# An antibody at the surface of a RelE/StbE toxin

The starting design is an antibody Fv that sits across two helices and a neighbouring strand of its target, an addiction module toxin of the RelE/StbE family from Cruoricaptor ignavus. Every structure and binding effect here is computed, and none is measured.

Target sequence: MAEIEIFWSEIAINQRKDIVKYWNKRNGNSNYSNRLNRLINKKLNTVKLHPKIGTLIENFDARMLHIENFGLVYQLKTNQVRILAFWDQRQDPEKLLEC

Starting design: VH: QVQLVQSGAEVKKPGSSVKVSCKASGGNMIDYKISWVRQAPGQGLEWMGWIFALFGRTNYAQKFQGRVIITADESSNTAYMELNSLKSEDTAVYYCAKRATRPYDLPSNDLARGLDIWGQGTMVTVSS VL: DIVLTQTPLSLPVSLGDQASISCRSSQSLLQNKSNNRLHWYLQKPGQSPKLLIYKSSNRFSGVPDRFSGSGSGTDFTLKISRVEAEDLGVYFCSQKLSFGRYTFGAGTKLELK

Structure prediction before any mutation:
């Protein structure tokens, strides 16, 4: 069994769900959102094996991985990876706090 | 369904402190940006500050800087607002409220949606 | 700080009337080309505020469609097409720019004539 546990914050869960809903509605099918979810799961398995692989975000105690046009923002804790956001990769992470 | 339930009314003397609690149910308090807003009798709403415990960050309105301490306790799923050096002007109802984060606003990726869930309020009376 | 000026401060109505409440901001609230950071709340007597409209014109979940918001930049309006008894109370506009601080209007009391 993997030692690292993945924990999704409520913000990140909602962002992921809303992205899936948006593309399903726009496309009239779930093809893209299903592929996106598979890519997310693949990246999470990579993070479990290599927790520090994401790019360090200055002044934020977090790291970022790119999945398509999205950024997966995560924080490394003892035996845990906490997903803080899943949103457009160009977004300023300080908007999580300041919006 | 998220709910915020606050501690009961308090009567305080000038110069003392008050600590108001805000307990979340139906969600994890640490996942929310929690603001504290007060309303003096017959007056409007005044923002005091926020905590976002997931990020270990707080922000205080300049008026309250140095007198207010906002904290959160993950184990009890509760946020707290402590106001020190109370004056009669601090007599108010104190609310906690969480930031709305849905729906995700594509394509802007904007999270700013106002305060969607409010506690019931806590009356704090400071007698001169 | 951004000042929000509401007019009128008191709005007497009869049930079934159309009502209109104005909020003017000392600075533009338009961000990201289309996002006006202006929100509306209703505080019924003895209750906490409740979110009605976010980002100028979007109804919050469960808000009846007789409520509509409009405006951009500095001038905003909340309209109620047919006032019902449950709509009575104090209406606040509020702003929160990204990287800014919350401010609130002084409120508009919607009350029976």
């Amino acid at each position: 069994m993997a030692e690292i546990e993945i924990f999704w914050s409520e913000i990140a869960i909602n962002q992921r769900k809303d992205i899936v809903k948006y593309w399903n509605k726009r496309n009239g099918n779930s093809n893209y959102s299903n592929r996106l979810n598979r890519l997310i799961n693949k990246k999470l398995n990579t993070v479990k094996l290599h927790p520090k692989i994401g790019t360090l975000i200055e002044n934020f105690d977090a790291r970022m991985l790119h999945i398509e046009n999205f950024g997966l923002v995560y924080q490394l804790k003892t035996n845990q990876v906490r997903i803080l956001a899943f949103w457009d990769q160009r977004q300023d992470p300080e908007k999580l706090l300041e919006c | 369904q998220v709910q915020l339930v606050q501690s009961g009314a308090e009567v305080k003397k000038p110069g003392s402190s008050v600590k108001v609690s805000c307990k979340a149910s139906g969600g994890n308090m640490i996942d929310y940006k929690i603001s504290w807003v007060r309303q003096a009798p017959g007056q409007g709403l005044e923002w005091m500050g926020w905590i976002f415990a997931l990020f270990g960050r707080t922000n205080y309105a300049q008026k309250f800087q140095g007198r207010v301490i906002i904290t959160a306790d993950e184990s009890s799923n509760t946020a707290y607002m402590e106001l020190n050096s109370l004056k009669s002007e601090d007599t108010a109802v104190y609310y906690c409220a969480k930031r709305a984060t849905r729906p995700y606003d594509l394509p802007s990726n904007d999270l700013a949606r106002g305060l969607d869930i409010w506690g019931q309020g806590t009356m704090v009376t400071v007698s001169s | 700080d951004i000042v929000l000026t509401q007019t009128p401060l008191s709005l007497p109505v009869s049930l079934g009337d159309q009502a209109s409440i104005s909020c003017r901001s000392s600075q533009s609230l338009l961000q990201n080309k289309s996002n006006n950071r202006l929100h509306w709340y209703l505080q019924k007597p003895g209750q906490s505020p409740k979110l009605l409209i976010y980002k100028s014109s979007n109804r919050f979940s469960g808000v009846p469609d007789r409520f509509s918001g409009s405006g951009s930049g500095t001038d905003f309006t909340l309209k109620i097409s047919r006032v019902e008894a449950e709509d009575l109370g104090v209406y606040f506009c509020s702003q929160k720019l990204s990287f800014g601080r919350y401010t609130f209007g002084a409120g508009t009391k919607l009350e029976l004539k």

Numbering runs sequentially along each chain, without a standard antibody scheme. In CDR-H2, heavy-chain Phe52, Leu54 and Phe55 cover a hydrophobic patch made of target Ile11, Phe60, Leu84, Leu96 and Leu97. CDR-H3 follows the target helix that carries Asp18, while light-chain CDR-L3 meets the helix near the target's C-terminus.

## The hydrophobic patch and the surrounding loops

Does heavy-chain Leu54→Phe compromise binding relative to the starting design? Yes, the predicted loss is large. Leucine rests against target Leu84, whereas the phenylalanine variant cannot be placed on the target with confidence. A rigid ring may be too bulky here, though there are no reliable new contacts to confirm it.

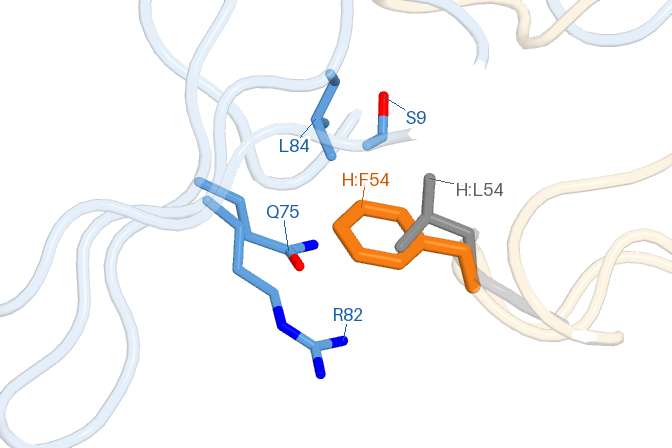
Heavy-chain Leu54→Phe near target Ser9, Arg82 and Leu84, with the old side chain gray, the new one orange and target residues blue. Throughout, dashed lines are the polar contacts of just the one model drawn; some don't hold up in repeat predictions, and the text doesn't count them.

Is heavy-chain Arg102→Pro + Ala112→Asn bad news for binding? Yes, it is predicted to be very bad news. Arg102 lies against target Asn14 and forms a salt bridge with Asp18, while Ala112 only grazes target Cys99. The variant has no dependable pose. Proline removes a charge and restricts the backbone, which could matter, but the two mutations cannot be judged separately.

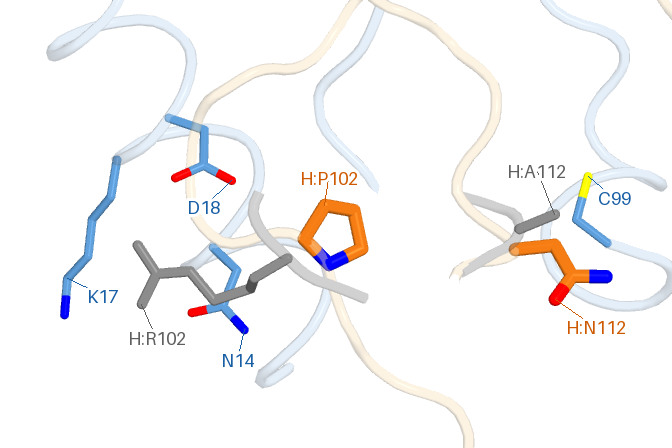
Heavy-chain Arg102→Pro + Ala112→Asn, with target Asn14, Lys17, Asp18 and Cys99.

Would you keep heavy-chain Asp31→Ser + Asn109→Ile or drop it? Drop it; modelled binding suffers badly. The original residues touch target Ser9 and Gln91, respectively, and their replacements leave the binding position uncertain. These modest contacts do not explain so large a loss or show which mutation causes it.

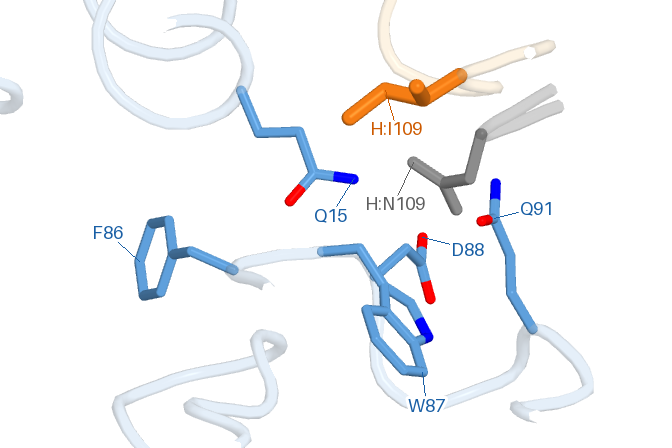
Heavy-chain Asn109→Ile, with target Gln15, Trp87, Asp88 and Gln91.

Does light-chain Asn32→Tyr compromise binding? Yes, severely, according to the prediction. This CDR-L1 asparagine only brushes target Lys95, yet with tyrosine no convincing complex emerges. A position with little contact may still have little room for a large ring.

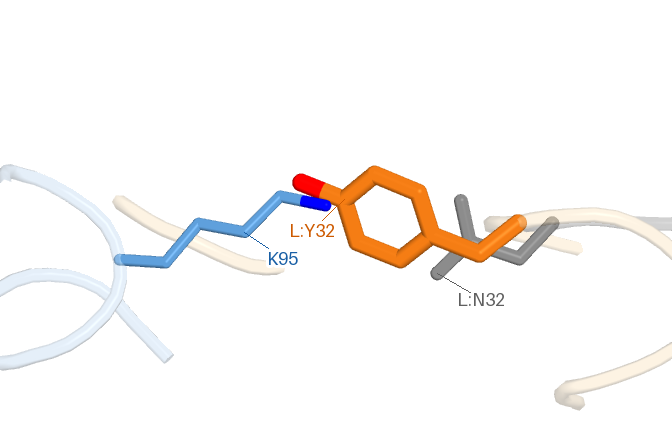
Light-chain Asn32→Tyr beside target Lys95.

## CDR-H3 and the helices it meets

Is heavy-chain Leu106→Gly + Arg113→Gly bad news? No, it is good news: predicted binding improves, and this becomes the running best. Leu106 packs against target Ile19 and Tyr22, while Gly106 just skims Asp18. Position 113 makes no lasting target contact with either residue.

The antibody also shifts. Heavy-chain Lys33 gains a salt bridge to target Glu98, Leu54 reaches target Ser9, and Arg57 meets target Phe60. Some contacts go, including that of heavy-chain Asp31 with target Ser9. The glycines may let the loop settle into a better overall fit, although neither can take the credit alone.

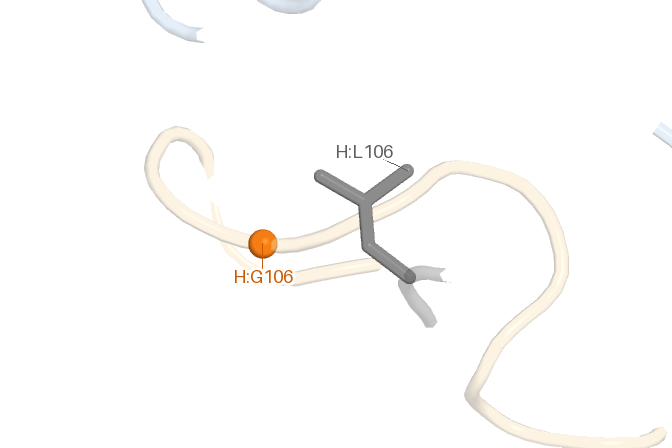
Heavy-chain Leu106→Gly, with no target residue close enough to be drawn.

Would you keep heavy-chain Arg99→Lys? Keep it; computed binding improves, and it joins the glycines in the running best. Arginine hydrogen-bonds to the backbone of target Leu97 and Cys99, and lysine retains only the bond to Cys99. Meanwhile, heavy-chain Trp50 picks up target Leu97 and Asp31 returns to target Ser9. A slimmer side chain with the same charge may give its neighbours room to pack.

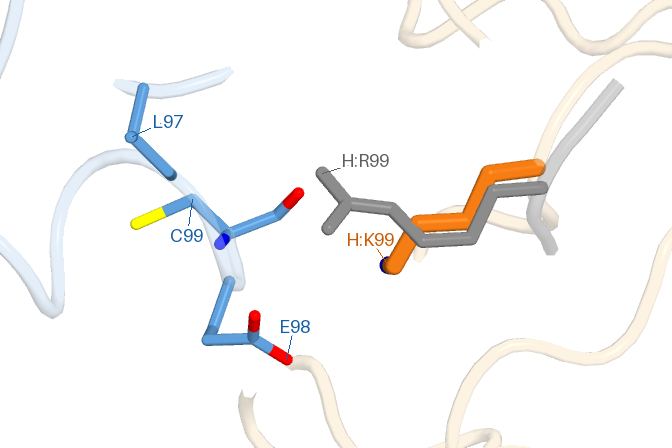
Heavy-chain Arg99→Lys, with target Leu97, Glu98 and Cys99.

Does heavy-chain Ser108→Gly compromise binding relative to the running best? Yes, the modelled drop is steep. Serine has no stable target contact at this stage, and glycine only just reaches target Asp88. The pose moves, however: heavy-chain Asp31 trades target Ser9 for Ile11, and heavy-chain Tyr32 loses its hydrogen bond and packing with target Glu10. Another glycine so near Gly106 may loosen the loop too much.

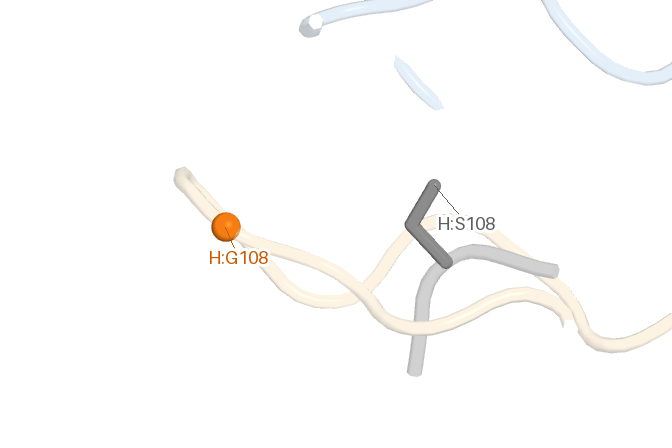
Heavy-chain Ser108→Gly, with no target residue within drawing range.

Is heavy-chain Phe55→Ile + Arg102→Leu bad news? Yes, predicted binding is far weaker. Phe55 spans target Phe60, Leu84, Leu96 and Leu97, but isoleucine reaches only Phe60 and Leu97. Leu102 gives up the salt bridge to target Asp18 with nothing in its place. The antibody shifts too, pulling heavy-chain Asp31 off target Ser9 and Glu10. Reduced hydrophobic cover and the lost charge pair are both plausible causes, and this round cannot separate them.

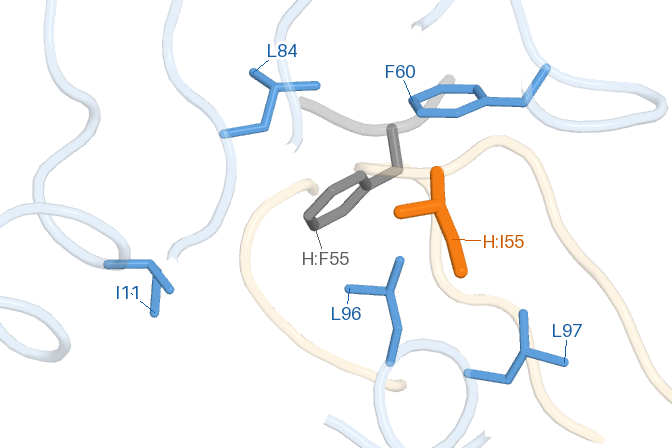
Heavy-chain Phe55→Ile among target Ile11, Phe60, Leu84, Leu96 and Leu97.

Would you keep heavy-chain Thr101→Arg or drop it? Keep it; binding is predicted to improve, making this the new running best. Threonine hardly reaches target Glu10, whereas arginine lies along target Asn14 and forms a salt bridge with Asp18. A long, positive side chain seems well suited to this acidic spot on the helix. Elsewhere, heavy-chain Phe52 gains contact with target Cys99, while light-chain Lys96 loses a salt bridge to target Glu98.

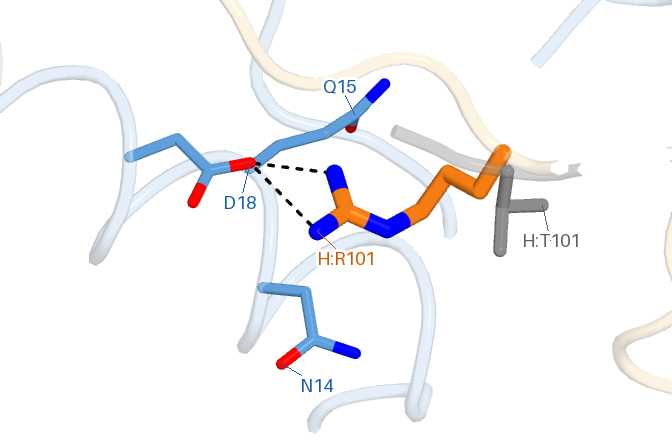
Heavy-chain Thr101→Arg, with target Asn14, Gln15 and Asp18.

## Around the target's Leu97

Does heavy-chain Lys33→Asn compromise binding? Yes, by a wide margin in the prediction. Both residues hydrogen-bond to the backbone of target Leu97, so the local contact does not explain it. Farther away, heavy-chain Asn28, Asp31 and Tyr32 all lose hydrogen bonds to target Glu10, and new CDR-H3 contacts with target Asp88 and Arg90 apparently fail to compensate. Lysine's length or charge may help hold CDR-H1 in position.

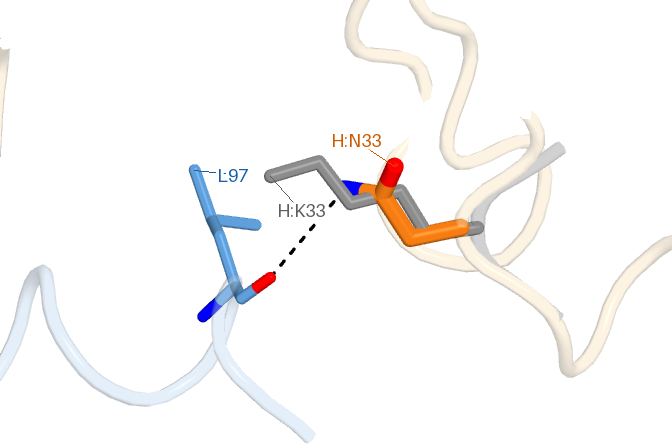
Heavy-chain Lys33→Asn beside target Leu97.

Is heavy-chain Phe52→Leu bad news for binding? Yes, the computed penalty is heavy. The phenylalanine ring bridges target Ile11, Leu97 and Cys99, and the leucine variant finds no reliable pose. Leucine is hydrophobic too, so the ring's size and flat shape probably matter.

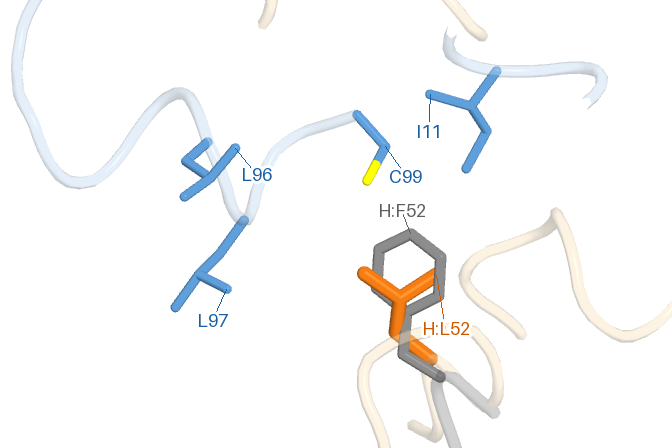
Heavy-chain Phe52→Leu, with target Ile11, Leu96, Leu97 and Cys99.

Would you keep heavy-chain Phe52→Leu + light-chain Ser56→Ala? Drop it; predicted binding again falls far below the running best. Ser56, in CDR-L2, makes no consistent target contact, and the variant's placement is again uncertain. Losing the Phe52 ring was enough to do this in the previous round, and the alanine offers no sign of a rescue.

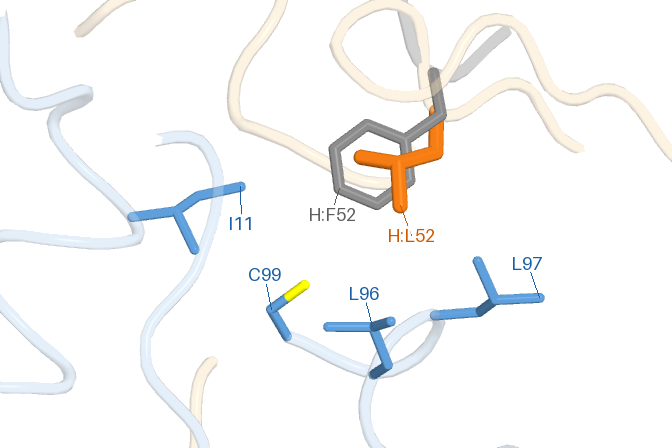
Heavy-chain Phe52→Leu, shown against target Ile11, Leu96, Leu97 and Cys99.

## Along the target's C-terminal stretch

Does heavy-chain Asn109→Ile compromise binding on its own? No, it roughly matches the running best in the prediction, and is not carried forward. Asparagine now only grazes target Gln91, and isoleucine makes no lasting contact. That casts suspicion on Asp31→Ser in the earlier pair, but the loop and pose have since changed, so the question stays open.

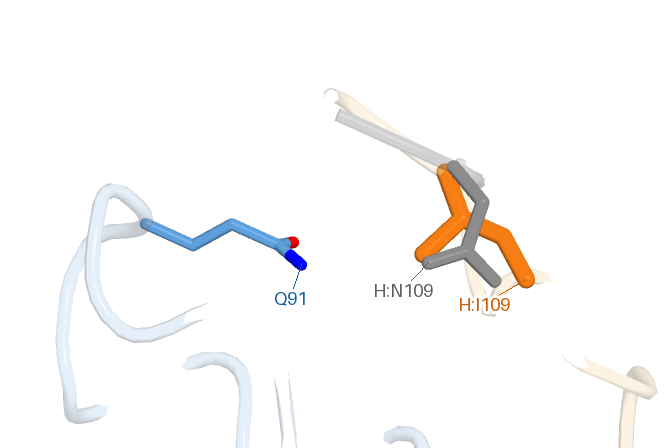
Heavy-chain Asn109→Ile near target Gln91.

Is heavy-chain Leu111→Ile bad news? Yes, modelled binding is weaker, though it does not collapse. Leucine packs against target Trp87, Glu98 and Cys99, and isoleucine keeps the last two but loses Trp87. Branching closer to the backbone probably leaves it the wrong shape to reach the tryptophan. Heavy-chain Asp31 regains target Ser9, which is not enough to offset the change.

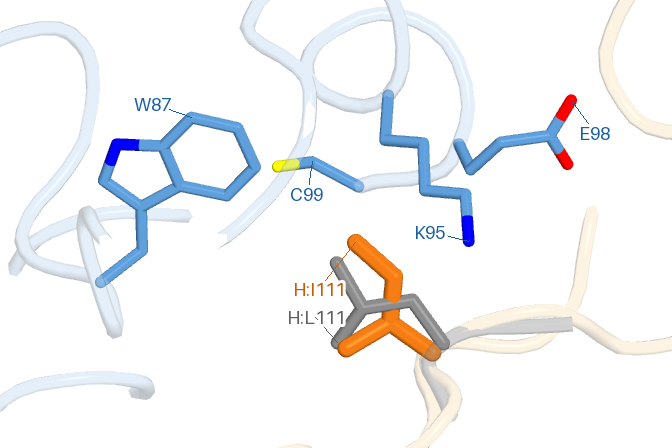
Heavy-chain Leu111→Ile, with target Trp87, Lys95, Glu98 and Cys99.

Would you keep light-chain Phe99→Leu or drop it? Either way; predicted binding hardly shifts, so the running best stays as it is. Phenylalanine lies against target Asp92 and Glu94, while leucine only brushes Glu94. A close approach between the positive charges of light-chain Arg37 and target Lys95 also disappears. That relief may balance the lost packing, or the ring may simply add little on this polar surface.

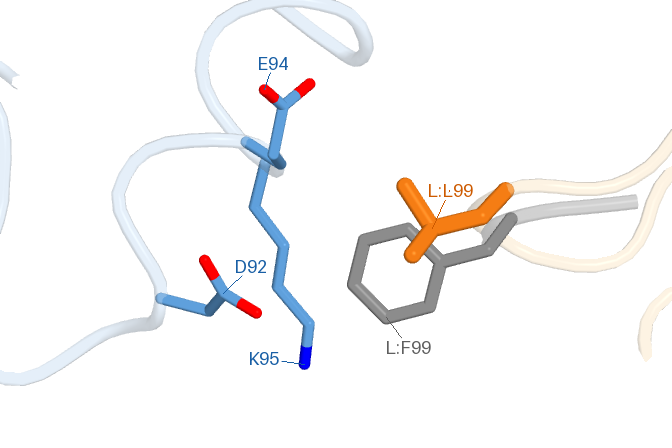
Light-chain Phe99→Leu, with target Asp92, Glu94 and Lys95.

## The whole interface

The best design overall carries heavy-chain Arg99→Lys + Thr101→Arg + Leu106→Gly + Arg113→Gly. It has a confidently modelled interface and is predicted to bind far better than the starting design.

Final design: VH: QVQLVQSGAEVKKPGSSVKVSCKASGGNMIDYKISWVRQAPGQGLEWMGWIFALFGRTNYAQKFQGRVIITADESSNTAYMELNSLKSEDTAVYYCAKKARRPYDGPSNDLAGGLDIWGQGTMVTVSS VL: DIVLTQTPLSLPVSLGDQASISCRSSQSLLQNKSNNRLHWYLQKPGQSPKLLIYKSSNRFSGVPDRFSGSGSGTDFTLKISRVEAEDLGVYFCSQKLSFGRYTFGAGTKLELK

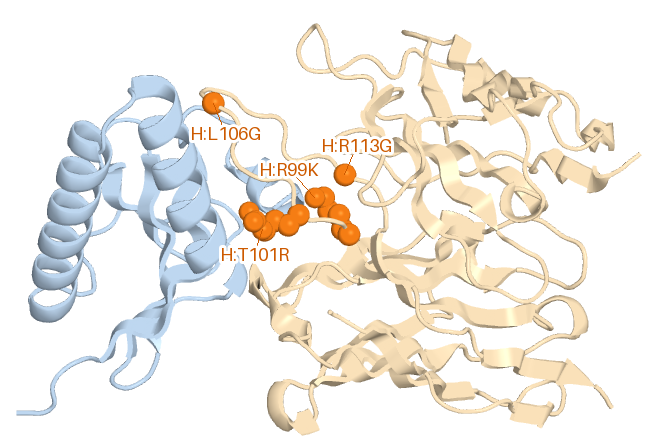
The whole final complex, with the target pale blue, the binder pale orange and the side chains that differ from the start as orange spheres.

The predictions favor closely fitted hydrophobic cover over target Ile11, Phe60, Leu84 and Leu97. That means an aromatic ring at heavy-chain 52, probably another at 55, and leucine rather than phenylalanine at 54. Leucine is also preferred to isoleucine at heavy-chain 111, where it reaches target Trp87.

Around that patch, they favor arginine at heavy-chain 101 facing target Asp18, lysines at heavy-chain 33 and 99 beside the target's C-terminal backbone, and intact CDR-H1 hydrogen bonds to target Glu10. Glycines at heavy-chain 106 and 113 are favored as a pair, while heavy-chain 109 and light-chain 99 tolerate the replacements tried. The changes to avoid are a further glycine at heavy-chain 108, a bulky ring at light-chain 32, and the paired mutations that remove heavy-chain Asp31 or Arg102.